# Reshaping a nanobody against a bacterial oxidase-family protein

A glutamate on a surface loop is the most distinctive residue of this site: in the starting model, nanobody side chains surround it with aromatic contacts, hydrogen bonds and a salt bridge. It belongs to the target, a bacterial pyridoxamine 5'-phosphate oxidase N-terminal domain-containing protein. All structures and binding effects here are predicted by computer, and none is measured.

Target sequence: MKENVDVALADGYSCLLGSVSSSGEPQISPKGSVMVYDNETLAYWERAKRSALQNVGENPNVVIYYNHQANRLRWRFHGKATVYEDGPVRQEVMDRCVQAELDRDPELLGVAVLVKVDKITELSGNVLQLRE

Starting nanobody: QVQLQESGGGLVQAGGSLRLSCAASGNTSGLDFYGWYRQAPGKEREFVAGINVGRTNYADSVKGRFTISRDNAKNTVYLQMNSLKPEDTAVYYCAARRGSSEEKYWGQGTQVTVSS

Backbone model:
């Protein structure tokens, strides 16, 4: 990740997730705690377990839209989602998730979703980063 | 198989305290969530407190009065119940879960009775 992306998402941030069903139907879902997981990966806690989770299970292609109006930073993170329903990766995402999101999931039934980022673009379409 | 055994229930005066224990045995590998639930007569079973490693959550009705904790070495989870009220009277059940599975292992329950 670029260094400014790492700072912007270090402690999680509310973003929009774009996902697509196996039949091609798009969905936009708010995700309250998108974070940088590693140099090539974003993560979020999926507590709602609705159409967005079903979509990523059927089609891993997603986009995460980051919009910080005060800084005028508007990025799209294109990548592939992987769902972790148990194990140490899920635990790590839970441990790093903001408490406000976990308060909305009192039985801690959520899953971790990791997005391996293939491309980062600005809202204009300018490519900031491309995985080869 | 997982077995959960609750202990520590009993009769206590309002304002008093009790500490419940839940010992887990059997194939406990992968169990990461432990929770306490309660069921009063004529009511549905309700969530009281949960712990997943170092993360804890509480029902609003018990926040500030109850504390859940875990001793990993003993495979035991505790519920410290302070400032007990008659409305806390219920059978308390321990539950355990692997990951995000909605299927839980359940204990047989322990009665807590709070007299006014």
């Amino acid at each position: 990740m670029k260094e400014n992306v790492d700072v912007a998402l270090a402690d999680g941030y509310s973003c929009l997730l774009g996902s697509v069903s196996s039949s091609g139907e798009p969905q936009i879902s708010p995700k309250g705690s998108v974070m940088v997981y590693d140099n090539e990966t974003l993560a979020y806690w999926e507590r709602a377990k609705r159409s967005a989770l079903q979509n990523v299970g059927e089609n891993p292609n997603v986009v995460i839209y980051y919009n910080h109006q005060a800084n005028r930073l508007r990025w799209r993170f294109h990548g592939k989602a992987t769902v972790y329903e148990d194990g140490p990766v899920r635990q790590e995402v839970m441990d790093r998730c903001v408490q406000a999101e976990l308060d909305r999931d009192p039985e801690l039934l959520g899953v971790a979703v990791l997005v391996k980022v293939d491309k980062i673009t600005e809202l204009s379409g300018n490519v900031l980063q491309l995985r080869e | 198989q997982v077995q959960l055994q609750e202990s520590g229930g009993g009769l206590v005066q309002a304002g008093g305290s009790l500490r419940l224990s839940c010992a887990a045995s059997g194939n406990t590998s992968g169990l990461d969530f432990y929770g306490w639930y309660r069921q009063a007569p004529g009511k549905e079973r309700e969530f009281v407190a949960g712990i997943n490693v170092g993360r804890t959550n509480y029902a609003d009705s018990v926040k500030g009065r109850f504390t859940i904790s875990r001793d990993n070495a003993k495979n035991t989870v505790y519920l410290q119940m302070n400032s007990l009220k008659p409305e806390d009277t219920a059978v308390y059940y321990c539950a355990a879960r692997r990951g995000s599975s909605e299927e839980k292992y359940w204990g047989q329950g322990t009665q807590v009775t709070v007299s006014s």

Residues are numbered sequentially along each chain, without an antibody numbering scheme. The glutamate is target E107, and binder F33, Y37, F47 and K104 gather around it. The binder's CDR2 reaches the target's helical residues Q91, M94 and D95, while CDR3 runs past target L109 toward the acidic pair E85 and D86. Each mutant is built on the current lead, initially the starting nanobody, and compared with it.

## S101R

As for S101R, the binder is predicted to end up binding about as well as before. In CDR3, S101 only grazes target L109, whereas arginine forms a salt bridge with target D86. The charges are complementary, but the cost of shedding water and immobilizing a long side chain may cancel the benefit. The change is set aside.

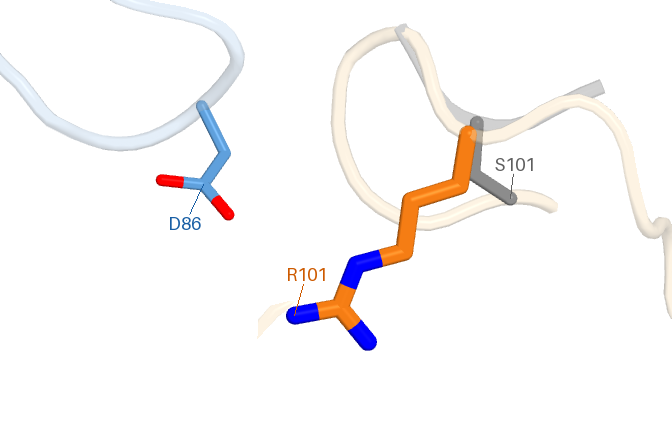
S101R beside target D86, with the old side chain gray, the new one orange and the target's residues blue. Each close-up shows one of several predicted models, with close polar atoms joined by dashes; only those that persist from model to model count as bonds in the text.

## S100W

The way I read the prediction, S100W is a large loss for binding. This CDR3 serine hydrogen-bonds to the backbone of target E85 through both its own backbone and its side chain. With tryptophan, the model finds no reliable placement for the binder. So close an approach probably leaves little room for an indole ring, and the serine stays.

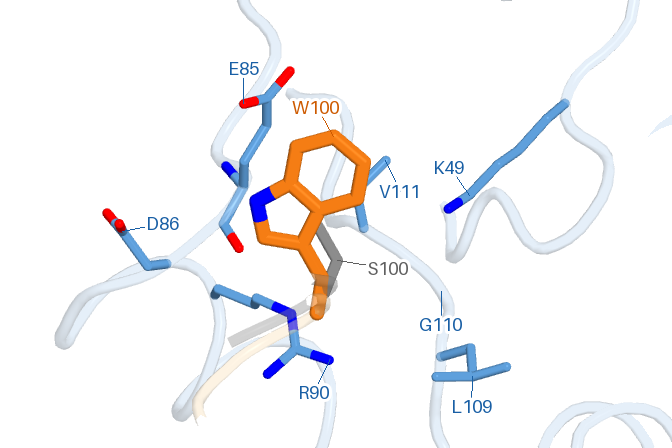
S100W with target residues including E85, D86, R90 and L109.

## G99R

G99R, applied to this binder, yields a far looser predicted binder of the target. G99, also in CDR3, lightly brushes target E85, D86 and R90, and the arginine mutant has no dependable modelled complex. The acidic neighbours might seem inviting, but arginine could crowd the loop, repel R90 or forbid a backbone shape that glycine allows. Glycine is retained.

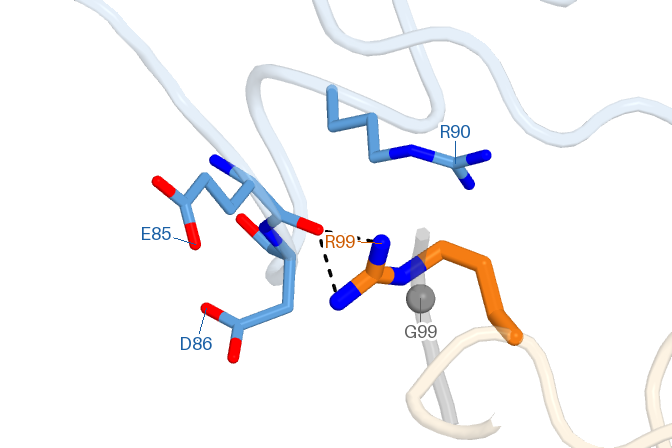
G99R near target E85, D86 and R90.

## S101A

With S101A on the binder, predicted affinity matches the current lead. The faint contact with target L109 disappears, and alanine makes no lasting contact of its own. Together with S101R, this suggests that position 101 contributes little. The lead is unchanged.

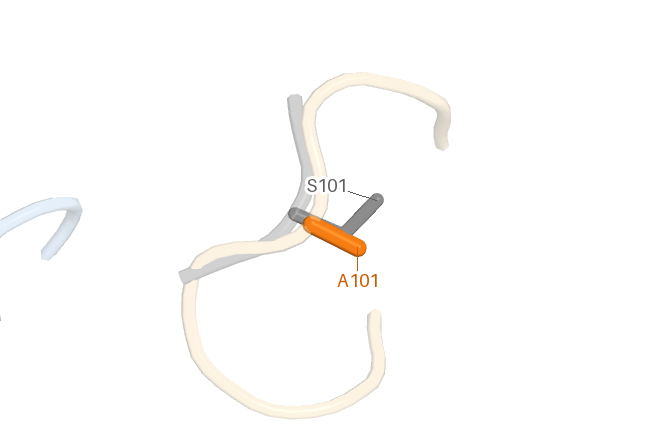
S101A, with no target residue close enough to be drawn.

## S100E

As for S100E, the binder is expected to bind much worse. Serine's hydrogen bonds to the target E85 backbone give way to a complex that cannot be modelled with confidence. A negative charge near E85 may be unwelcome, but neutral tryptophan also fares badly, so the shared explanation is probably the loss of a small hydroxyl side chain. S100 remains.

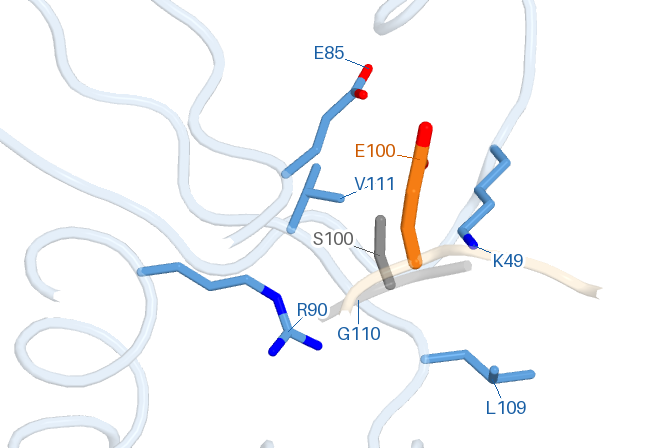
S100E with target residues including K49, E85 and R90.

## R55Q

I read R55Q as a non-event for predicted binding. R55, in CDR2, hydrogen-bonds to target Q99 and the backbone of D95 and C97, and rests against L102. Glutamine gives up those bonds but lies against target M94 and L102. Nonpolar contact may therefore matter as much here as the charged tip. The lead keeps arginine.

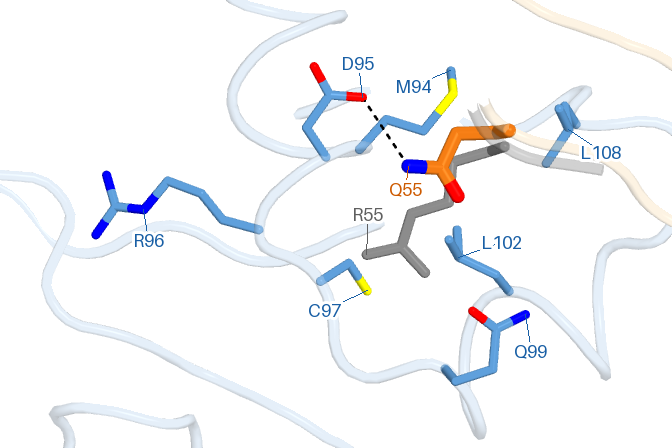
R55Q with target residues including M94, D95, C97, Q99 and L102.

## F33N

F33N yields a much looser binder in the prediction. The CDR1 phenylalanine lies against target E107 and L108, and with asparagine no trustworthy binding arrangement emerges. A short polar amide presumably cannot replace the broad nonpolar face of the ring. The change is dropped.

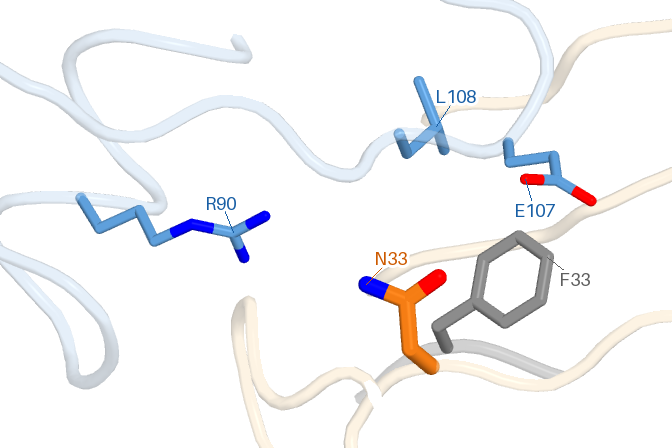
F33N near target R90, E107 and L108.

## R98Q

With R98Q on the binder, predicted affinity rises above the current lead. The CDR3 arginine has no persistent target contact, while glutamine hydrogen-bonds to target D86. Elsewhere, the salt bridge between binder D32 and target R90 is lost. The new bond may outweigh that loss, and removing a positive charge may also help, since binder R97 already sits close to target R90. R98Q becomes the current lead.

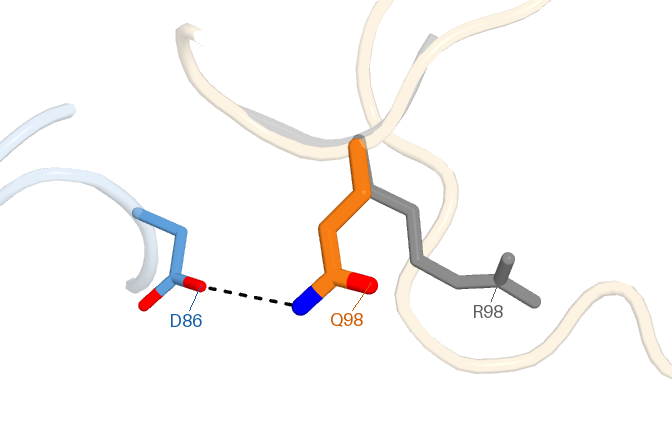
R98Q beside target D86.

## R55F

As for R55F, the binder ends up with much weaker predicted binding. In the current lead, R55 leans on target M94 and L102 and hydrogen-bonds to Q99 and the C97 backbone. The phenylalanine mutant cannot be positioned reliably. Glutamine manages without those bonds, so the likelier problem is a wide, rigid ring where a flexible chain fits. The change is discarded.

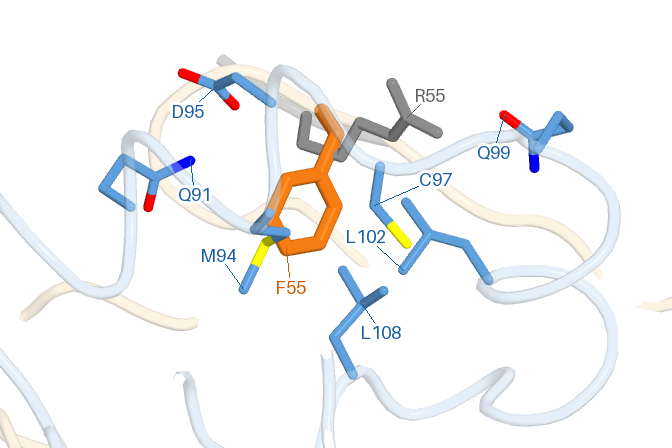
R55F laid onto the earlier design's pose, with target residues including M94, C97, Q99 and L102.

## N52S

The way I see it, N52S is a predicted gain for binding. Both residues at this CDR2 position hydrogen-bond to target Q91 through backbone and side chain, and both touch M94, so the local contacts do not explain the gain. Nearby, binder N57 picks up a hydrogen bond to the target D105 backbone, hinting that the smaller serine lets the loop settle better. N52S/R98Q is now the current lead.

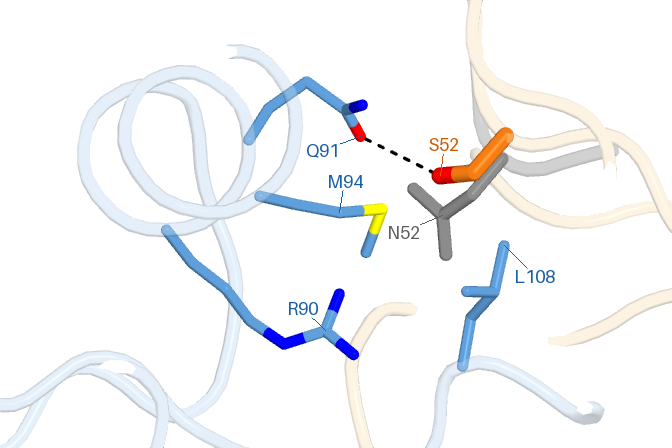
N52S with target R90, Q91, M94 and L108.

## F33E

F33E, applied to this lead, is computed to loosen binding greatly. The ring's contacts with target E107 and L108 are replaced by no credible binding mode. A carboxylate is a poor partner for either an acid or a leucine, although the asparagine result suggests that losing the ring is damaging even without added charge. F33 stays.

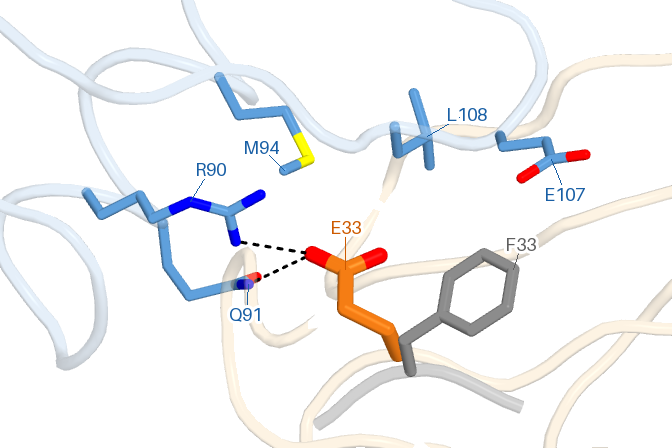
F33E with target residues including R90, E107 and L108.

## R55L

With R55L on the binder, predicted affinity is level with the current lead. Leucine gives up arginine's hydrogen bonds to target D95, C97 and Q99, keeps contact with M94 and L102, and adds L108. Binder S52 loses touch with target M94, and N57 loses its bond to the D105 backbone. Extra hydrophobic contact seems to balance these losses, and the change is not carried forward.

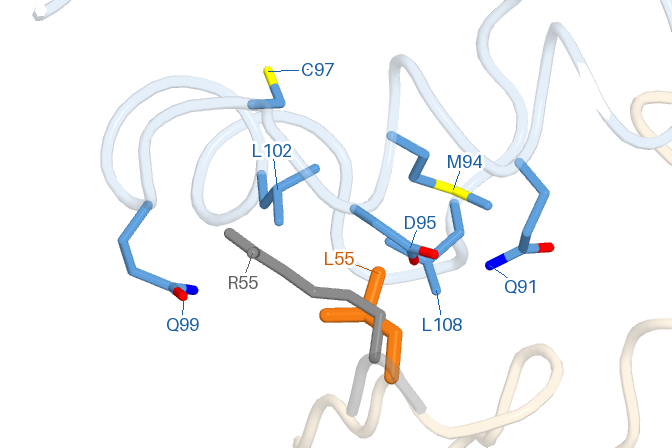
R55L with target residues including M94, L102 and L108.

## F33V

As for F33V, the model has the binder binding far worse. Where phenylalanine covers target E107 and L108, valine only skims R90 and E107. Hydrophobicity alone is evidently insufficient: all three replacements point to a need for the ring's reach and surface area. The lead keeps phenylalanine.

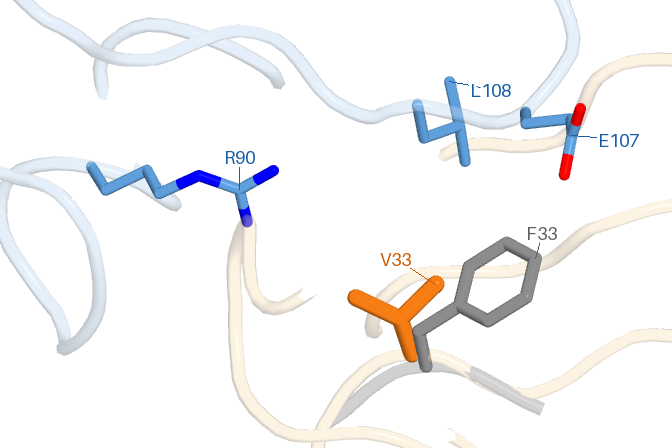
F33V near target R90, E107 and L108.

## N57D

To my eye, N57D is a severe loss for predicted binding. N57, at the end of CDR2, hydrogen-bonds to target Q99 and the backbone of L102, D105 and P106, while nestling against P106 and L108. The aspartate mutant gives no convincing complex. Its shape is almost the same, but it cannot donate side-chain hydrogen bonds and probably places a negative charge against backbone carbonyls. Asparagine is retained.

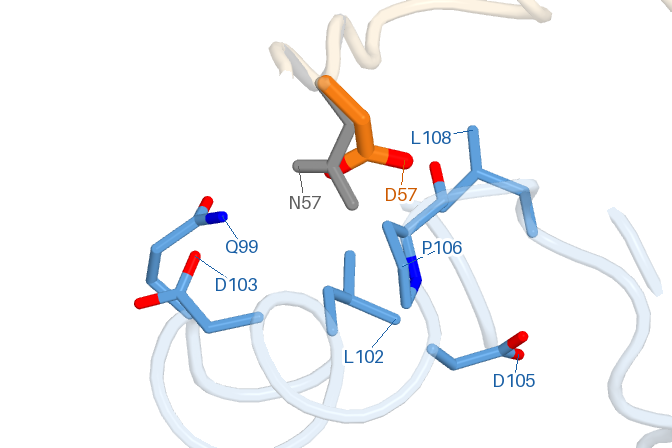
N57D laid onto the earlier design's pose, with target residues including Q99, L102, D105 and P106.

## S101R on N52S/R98Q

S101R, applied to this background, yields a binder predicted to be equivalent to the current lead. Arginine again trades a glancing contact with target L109 for a salt bridge with D86. The repeated result shows that a new ion pair need not improve a design, and the change is left out.

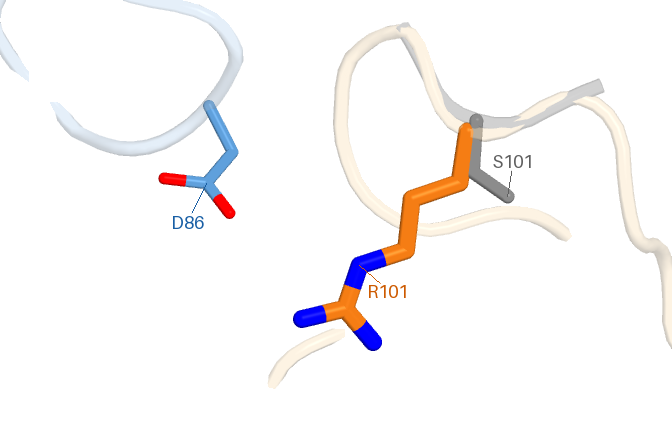
S101R beside target D86.

## V53G

With V53G on the binder, predicted affinity increases over the current lead. The CDR2 valine sits against target Q91, whereas glycine only brushes Q91 and D95. The neighbours gain, however: the binder's G54 backbone hydrogen-bonds to target D95, R55 presses against D95, and the D32 salt bridge with target R90 returns. Removing the branched side chain plausibly lets CDR2 approach the helix more closely. The change is kept.

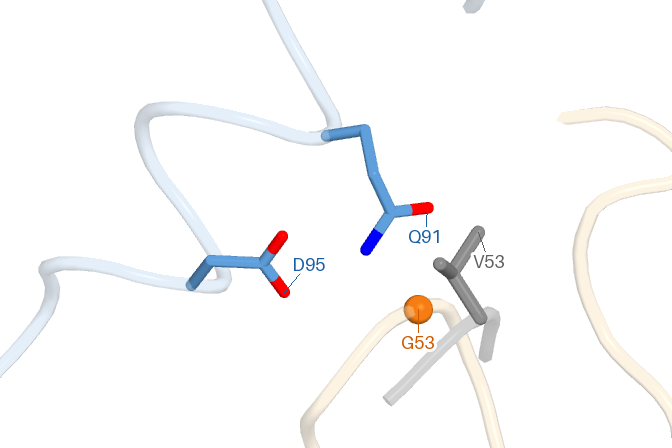
V53G near target Q91 and D95.

## The resulting design

The best design is N52S/V53G/R98Q. It is predicted to bind far better than the starting nanobody, with moderate confidence in the modelled interface.

Final sequence: QVQLQESGGGLVQAGGSLRLSCAASGNTSGLDFYGWYRQAPGKEREFVAGISGGRTNYADSVKGRFTISRDNAKNTVYLQMNSLKPEDTAVYYCAARQGSSEEKYWGQGTQVTVSS

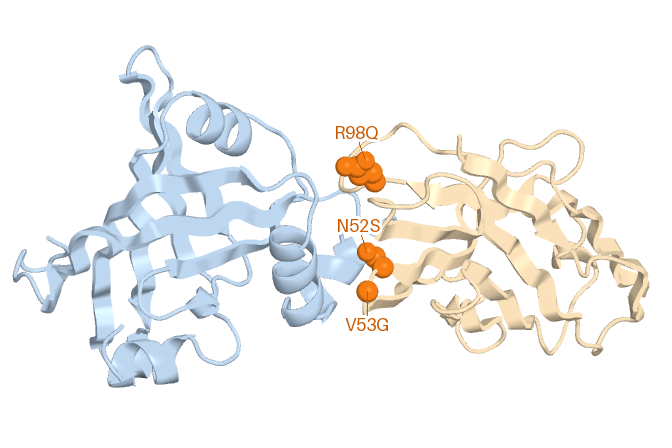
The whole final complex, with the target pale blue, the binder pale orange and the side chains that differ from the start as orange spheres.

## What this target wants

The predictions favor a binder that grips the target's P106 to L109 loop, with a broad ring at position 33 against E107 and L108 and a hydrogen-bond-donating amide at 57 facing the nearby backbone. Binder Y37, F47, R97 and K104 also hold this loop, though their contributions are untested.

Along the target helix, the models prefer small CDR2 residues, serine at 52 and glycine at 53. Position 55 accepts arginine, glutamine or leucine against target M94 and L102. Near target E85 and D86, the favored CDR3 has glutamine at 98, glycine at 99 and serine at 100, while 101 is permissive.

The predictions argue against shrinking F33, putting an acid at 57 or an aromatic ring at 55, and enlarging 99 or 100. On this surface, a close fit and well-placed hydrogen bonds appear more useful than added positive charge.